Biochemist: The target is a transcriptional regulator, the AbiEi antitoxin of a type IV toxin-antitoxin system, or possibly one domain of it. The binder is a nanobody, numbered sequentially along its chain.

Target: MYKIRNTDKQKILLQTDQRIFKTSDLALLWDIQNRNTLTKTIQRYIDRGILFRIYKGLYSTLPVEDLNKYEVGCAIGGPFSYISAETILAKEGIIFQDIKKITLFGKKQKEITIGDTTYLCRYLNDRFLLNRAGINDNKGYSVATVQRALADLRHINPKFFVDNNLSIREKEVNNLSKEIGYNDSSK

Starting nanobody: EVQLVESGGGLVQPGGSLRLSCAASGFSVSVRYMAWFRQAPGKEREFVAESDEEGDTSYGASVVGRFTMSRDDSKNTVYLQMNSLRAEDTAVYYCAAFRGLFRTLSYLYWGQGTLVTVSS

Where does it sit?

Structural biologist: Across helices, strands and loops, on a site that includes the target's basic Lys22, Arg35 and Lys107 and nonpolar Pro79 and Phe80. Every structure and binding effect here is a model's prediction, not an experimental finding.

Biochemist: Would Y33Q, S58A and R103T hurt binding?

Structural biologist: No, they should help, actually. The binder's Gln33, in CDR1, keeps the tyrosine's contact with target Pro79. In CDR2, Ala58 rests against target Lys107, where serine only grazed Lys108. In CDR3, Thr103 gives up arginine's salt bridge to target Asp25 but meets Phe80 and hydrogen-bonds to Asp137 and Ser142. The smaller side chains may seat better, though none can take sole credit. This becomes the template, the best design so far, on which new variants are built.

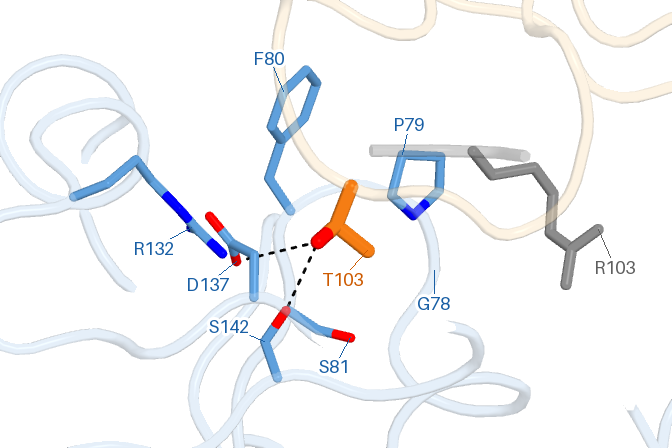
R103T near target Phe80, Asp137 and Ser142, with the old binder laid onto the new pose; close-ups show old side chains gray, new ones orange and target residues blue. In every panel, a dashed line is a polar contact in that particular model; the text counts only contacts that most of the models share.

Biochemist: Does the D52E, E54Y variant bind more tightly than the template?

Structural biologist: No, predicted binding is much weaker, and no reliable pose emerges. In the template, these CDR2 acids pair with target Lys22 and Arg35, respectively. Lengthening one and neutralizing the other may disrupt that pairing.

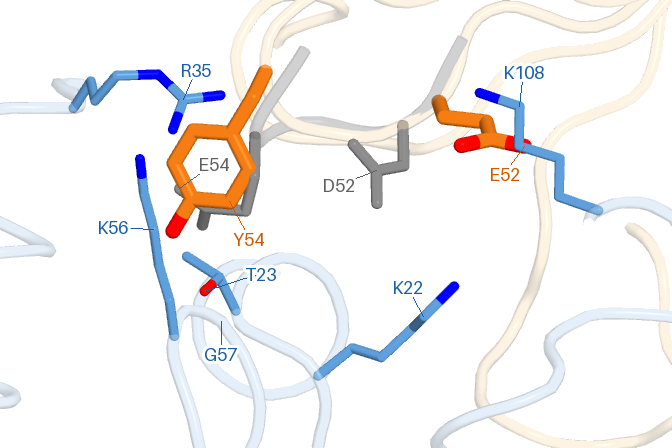
D52E and E54Y with target Lys22, Thr23 and Arg35.

Biochemist: Is binding gained or reduced with Q33E, F102L and T103R?

Structural biologist: Reduced, in the prediction. The binder's Glu33 leaves target Pro79, and Leu102 in CDR3 loses phenylalanine's contact with Lys139. Arg103 forfeits threonine's hydrogen bonds without recovering its original salt bridge, so it seems a poor exchange.

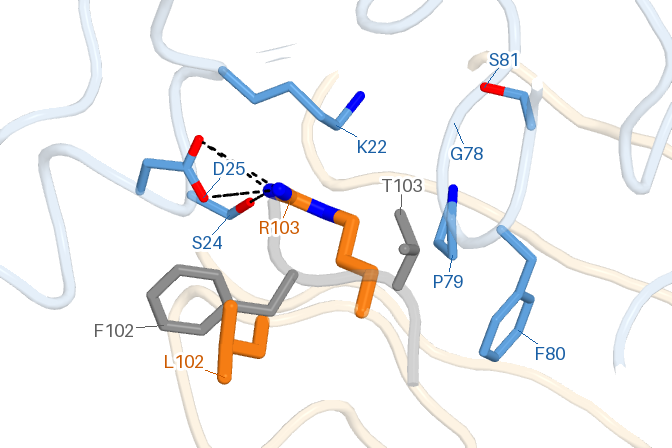
T103R and F102L with target Asp25, Pro79 and Phe80.

Biochemist: Give me a call on F27I with R32K: keep, cut, or indifferent?

Structural biologist: Cut; modelled binding worsens sharply, with no dependable placement. The original CDR1 residues only brush the target, Phe27 at its Gln33 and Arg32 at its Ser24 and Leu28. Such light contacts don't explain the loss; perhaps these residues shape the loop.

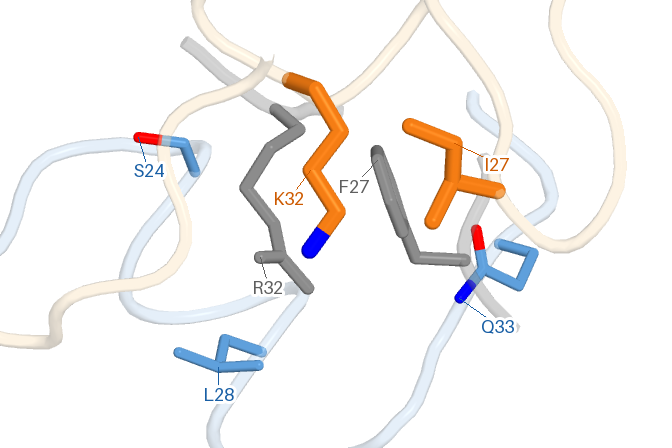
F27I and R32K with target Ser24, Leu28 and Gln33.

Biochemist: With F27W and T104D, does the binder become less sticky?

Structural biologist: Yes, it's expected to be far less sticky. Trp27 grazes the target's Gln33 just as phenylalanine did. In CDR3, Thr104 lay against target Asp137, whereas Asp104 has no lasting partner, possibly because the two acids repel. The binder's framework Phe37 also loses target Phe80.

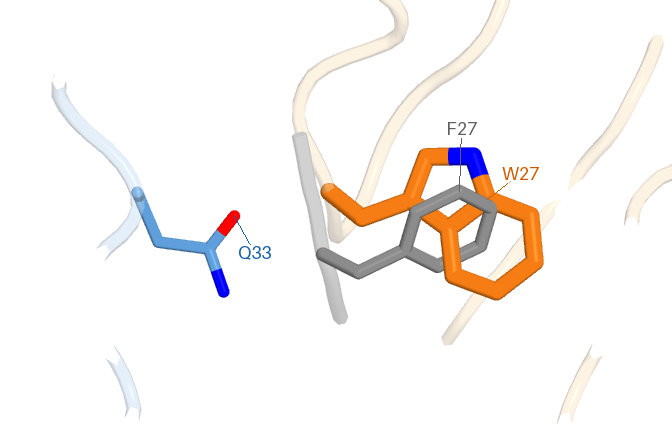
F27W beside target Gln33.

Biochemist: Do S28N, L101R and T103D impair binding?

Structural biologist: Yes, severely, by prediction. That is despite new bonds: Asn28 in CDR1 adds a hydrogen bond to the backbone of target Gln33, and Arg101 in CDR3 adds a salt bridge to Asp25, which leucine already touched. Asp103, however, loses the bonds to target Asp137 and Ser142 and hardly reaches Phe80. That may outweigh the additions, or charge may suit position 101 poorly.

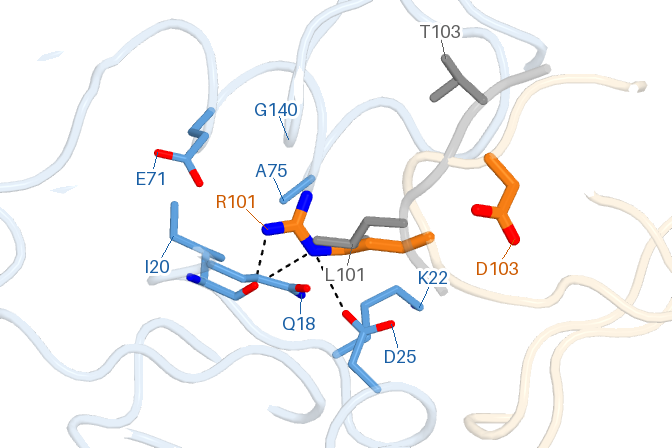
L101R and T103D with target Lys22, Asp25 and Ala75.

Biochemist: Would Q33R with D52E hurt?

Structural biologist: Yes, it's predicted to hurt badly, leaving no trustworthy pose. The template's Gln33 touches target Pro79, and its Asp52 pairs with Lys22. D52E has now appeared in two such variants, suggesting that reach matters as well as charge, though arginine could also be responsible here.

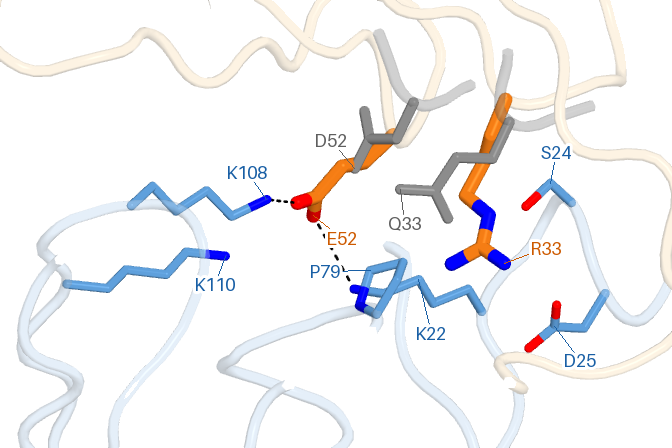
Q33R and D52E with target Lys22 and Pro79.

Biochemist: Does the S30Q, F98W, F102E variant bind more tightly than the template?

Structural biologist: No, computed binding is far weaker. In CDR1, Gln30 touches target Arg35 but lacks the backbone hydrogen bond present with serine. In CDR3, Trp98 still covers target Pro79 and Phe80, while Glu102 loses Lys139. The binder's Asp56 also loses salt bridges to target Lys108 and Lys110, so the disturbance seems to spread.

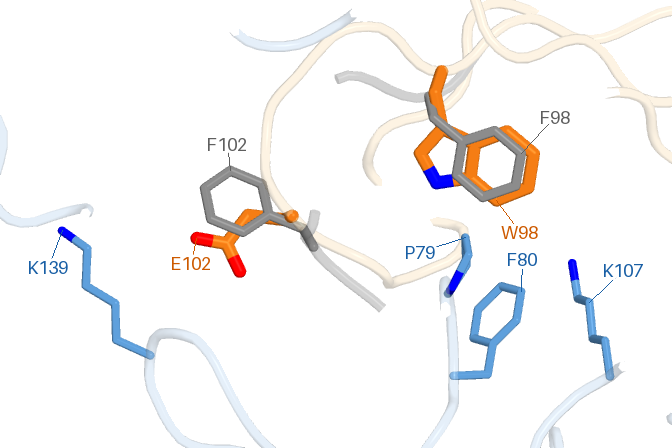
F98W and F102E with target Pro79, Phe80 and Lys139.

Biochemist: Is binding gained or reduced with E54L and T103K?

Structural biologist: Greatly reduced, according to the model. Leu54 touches target Lys56 but cannot replace glutamate's hydrogen bond to Thr23 or salt bridge to Arg35. Lys103 trades threonine's hydrogen bonds for a salt bridge to target Asp25, evidently not enough to rescue the variant.

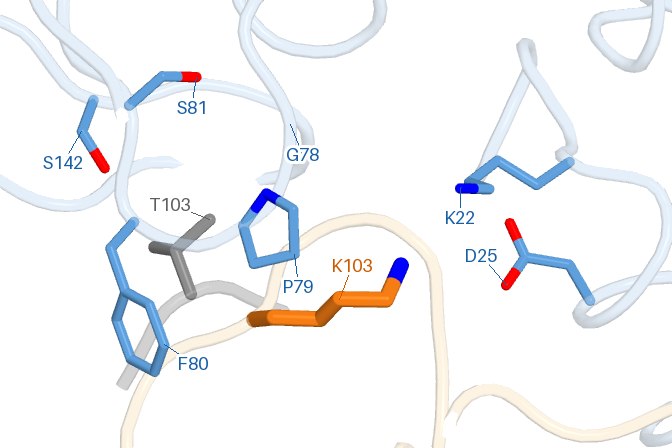
T103K with target Asp25, Pro79 and Phe80.

Biochemist: Your call on S106E with Y107G?

Structural biologist: Keep; predicted binding improves. Neither CDR3 position holds a steady contact before or after, and the binder even loses Phe102's contact with target Lys139 and Thr103's bond to Ser142. The contacts don't explain the gain, though glycine might let the loop bend more favorably. This is the new template.

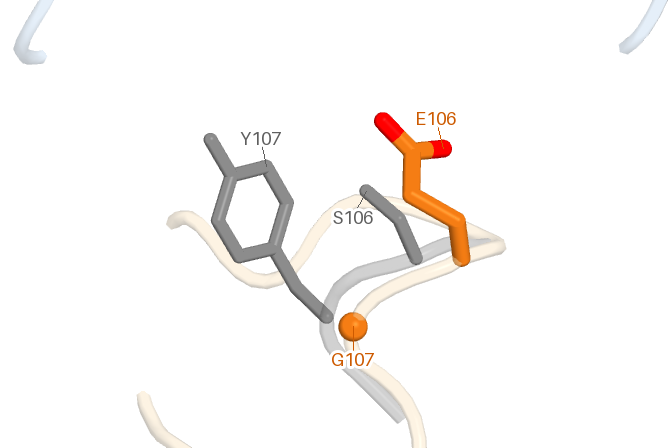
S106E and Y107G, with no target residue close enough to draw.

Biochemist: Do D52L, F98L and F102T make it less sticky?

Structural biologist: Yes, much less in the prediction, which finds no convincing pose. Leu52 cannot form aspartate's salt bridge to target Lys22. The other mutations remove the rings lying against target Pro79 and Phe80, and against Gly140. With so much changed, the cause is uncertain.

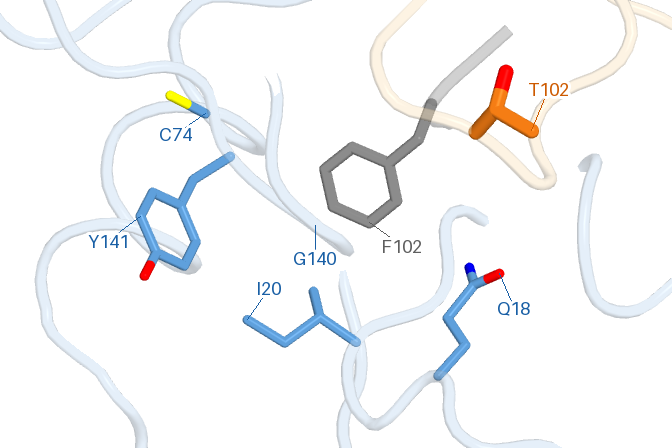
F102T with target Gln18, Ile20 and Gly140.

Biochemist: Do A58S and F102Y impair binding?

Structural biologist: Yes, modelled binding is heavily impaired. Ala58 nestled against target Lys107 and Lys108, while serine merely skims Lys108; a methyl may suit the lysines' hydrocarbon stems better. Tyr102 keeps target Gly140 and adds Gln18. The salt bridge to target Lys22 also passes from the binder's Asp52 to Glu53, hinting that CDR2 shifts.

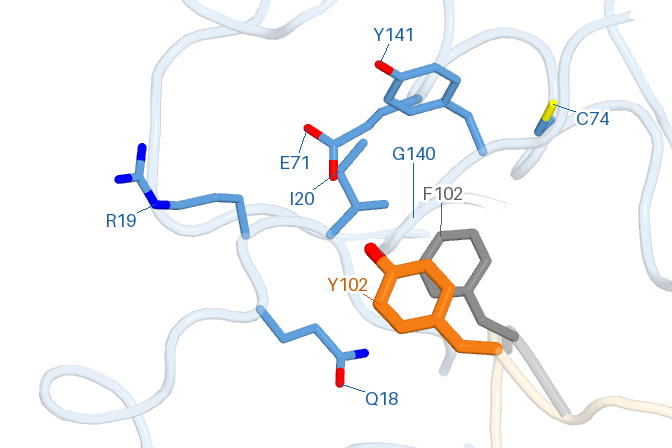
F102Y with target Gln18, Glu71 and Gly140.

Biochemist: Would E54Y with F102Y hurt?

Structural biologist: Yes, it should hurt greatly; the binder has no credible placement. Tyr102 adds a hydroxyl to a ring that lay against target Gly140, and Tyr54 removes the charge paired with Arg35. Every variant replacing the binder's Glu54 has fared badly, which suggests that bridge matters, although none changes it alone.

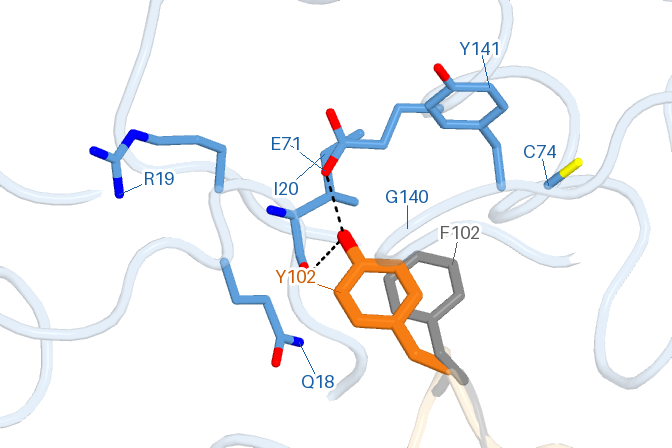
F102Y with target Ile20, Gly140 and Tyr141.

Biochemist: Does the Q33T, F102L variant bind more tightly than the template?

Structural biologist: No, it's expected to bind much more weakly. Leu102 retains target Gly140 and adds Gln18, but Thr33 leaves Pro79, as glutamate did. The binder's Glu53 also loses a hydrogen bond to the backbone of target Thr23. Threonine may be too short to fill glutamine's place.

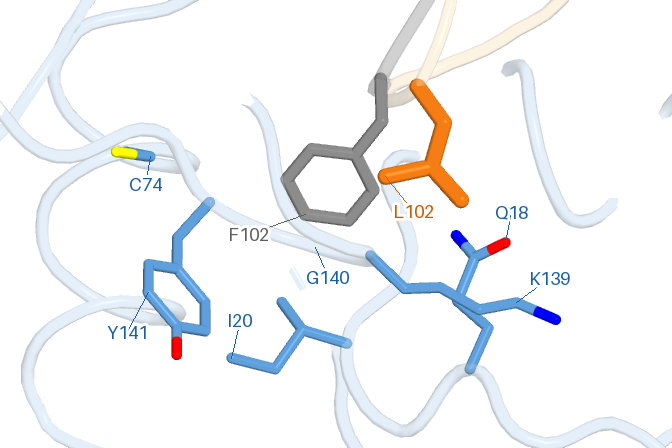
F102L with target Gln18, Ile20 and Gly140.

Biochemist: Is binding gained or reduced with F98H, G100N and F102D?

Structural biologist: Sharply reduced, as computed. Within CDR3, His98 loses target Phe80 and only skims Pro79, Asn100 grazes Leu28 much as glycine did, and Asp102 leaves Gly140. A polar histidine plausibly covers the nonpolar patch less well than phenylalanine.

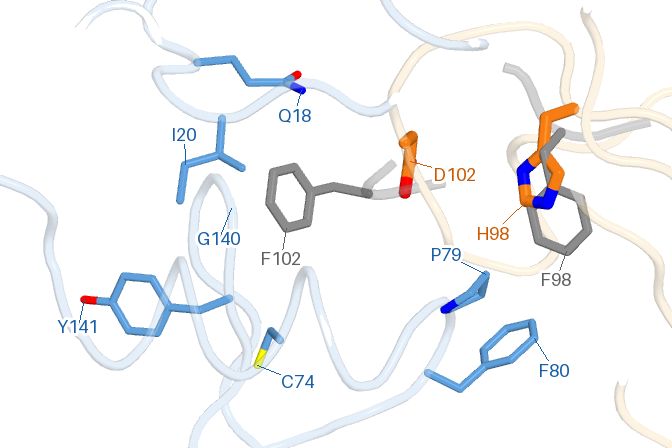
F98H and F102D with target Pro79, Phe80 and Gly140.

Biochemist: Keep, cut, or indifferent on D56N, A58V and F102Y?

Structural biologist: Cut; predicted binding worsens considerably. In CDR2, neutral Asn56 loses the salt bridges to target Lys108 and Lys110. Bulkier Val58 retains only Lys107, and the binder's Thr57 loses its backbone hydrogen bond to Lys108, so this stretch may be pushed away. Tyr102 again adds target Gln18 without rescuing the variant.

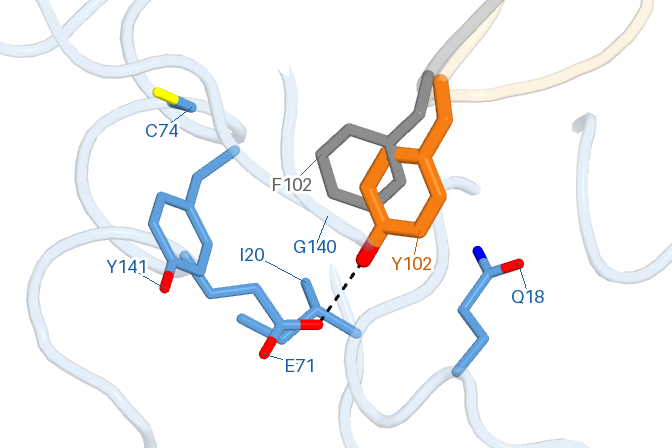
F102Y with target Gln18, Cys74 and Gly140.

Biochemist: With E50D, F102G and L105I, is the binder less sticky?

Structural biologist: No, it's predicted to become stickier. Asp50 in CDR2 keeps the salt bridge to target Lys107 with a shorter side chain that no longer lies against it. In CDR3, Gly102 gives up target Gly140, and Ile105 scarcely reaches Phe80, which leucine contacted. These losses don't explain the gain, but they suggest the ring at 102 is dispensable, at least in this combination. All three mutations enter the template.

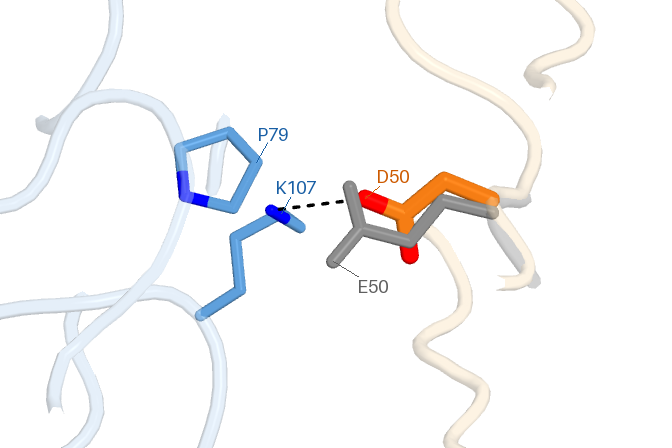
E50D with target Pro79 and Lys107.

Biochemist: Do S28G, D50E and E53R impair binding?

Structural biologist: Yes, drastically in the model, which cannot settle on a pose. Gly28 removes a side chain beside target Gln33, and Glu50 restores an earlier partner for Lys107. Glu53 hydrogen-bonded to target Thr23, Ser24 and, through backbone, Arg35. Arginine there brings positive charge near Lys22 and Arg35, a plausible but unisolated cause.

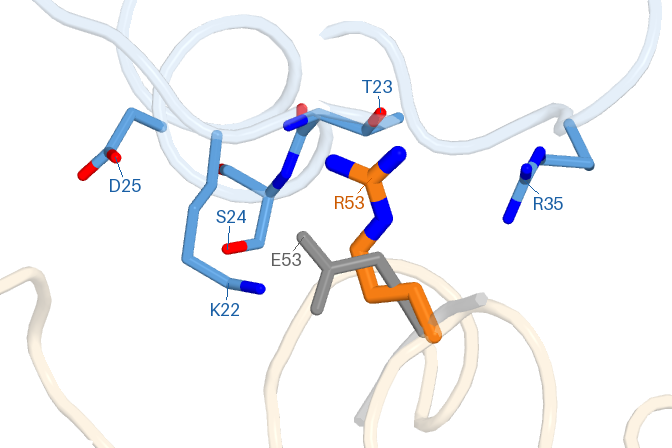
E53R with target Lys22, Thr23, Ser24 and Arg35, the variant laid onto the earlier design's pose.

Biochemist: Which design comes out best overall?

Structural biologist: The one carrying Q33 in place of tyrosine and seven other changes: in full, Y33Q, E50D, S58A, F102G, R103T, L105I, S106E and Y107G. It is predicted to bind far better than the start, with a confidently modelled interface.

Best design: EVQLVESGGGLVQPGGSLRLSCAASGFSVSVRQMAWFRQAPGKEREFVADSDEEGDTAYGASVVGRFTMSRDDSKNTVYLQMNSLRAEDTAVYYCAAFRGLGTTIEGLYWGQGTLVTVSS

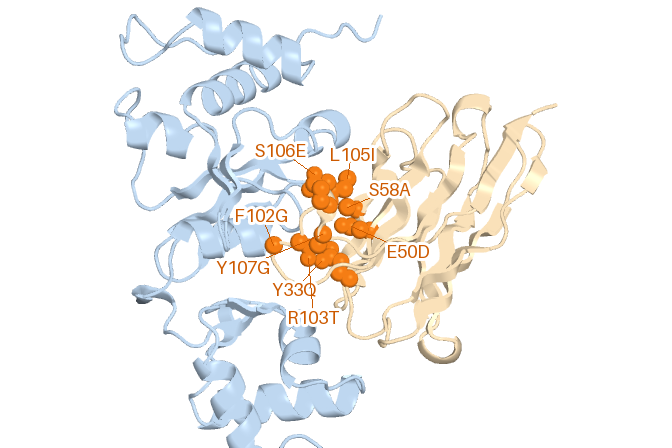
The whole final complex, with the target pale blue, the binder pale orange and side chains that differ from the start as orange spheres.

Biochemist: So what does this target want from a binder?

Structural biologist: The predictions favor an acidic CDR2, with Asp50, Asp52 and Glu54 meeting target Lys107, Lys22 and Arg35, respectively, and Glu53 hydrogen-bonding to Thr23 and Ser24. They favor a small, nonpolar Ala58 against target Lys107 and Lys108, Phe98 over Pro79 and Phe80, Gln33 beside Pro79, and Leu101 against Ile20, Lys22, Asp25 and Ala75. In CDR1, Ser28 and Ser30 make backbone hydrogen bonds to target Gln33 and Arg35, while Val31 adds nonpolar contact. Framework Phe47 lies against target Lys107 and Asp126.

Since the mutations always come in groups, the cautions are inferences. The predictions disfavor neutralizing or reversing the CDR2 acids, lengthening Asp52, replacing Phe27 or Phe98, and putting charge at binder position 103. They accept glycine at 102 and 107, and they do not reliably reward extra contacts.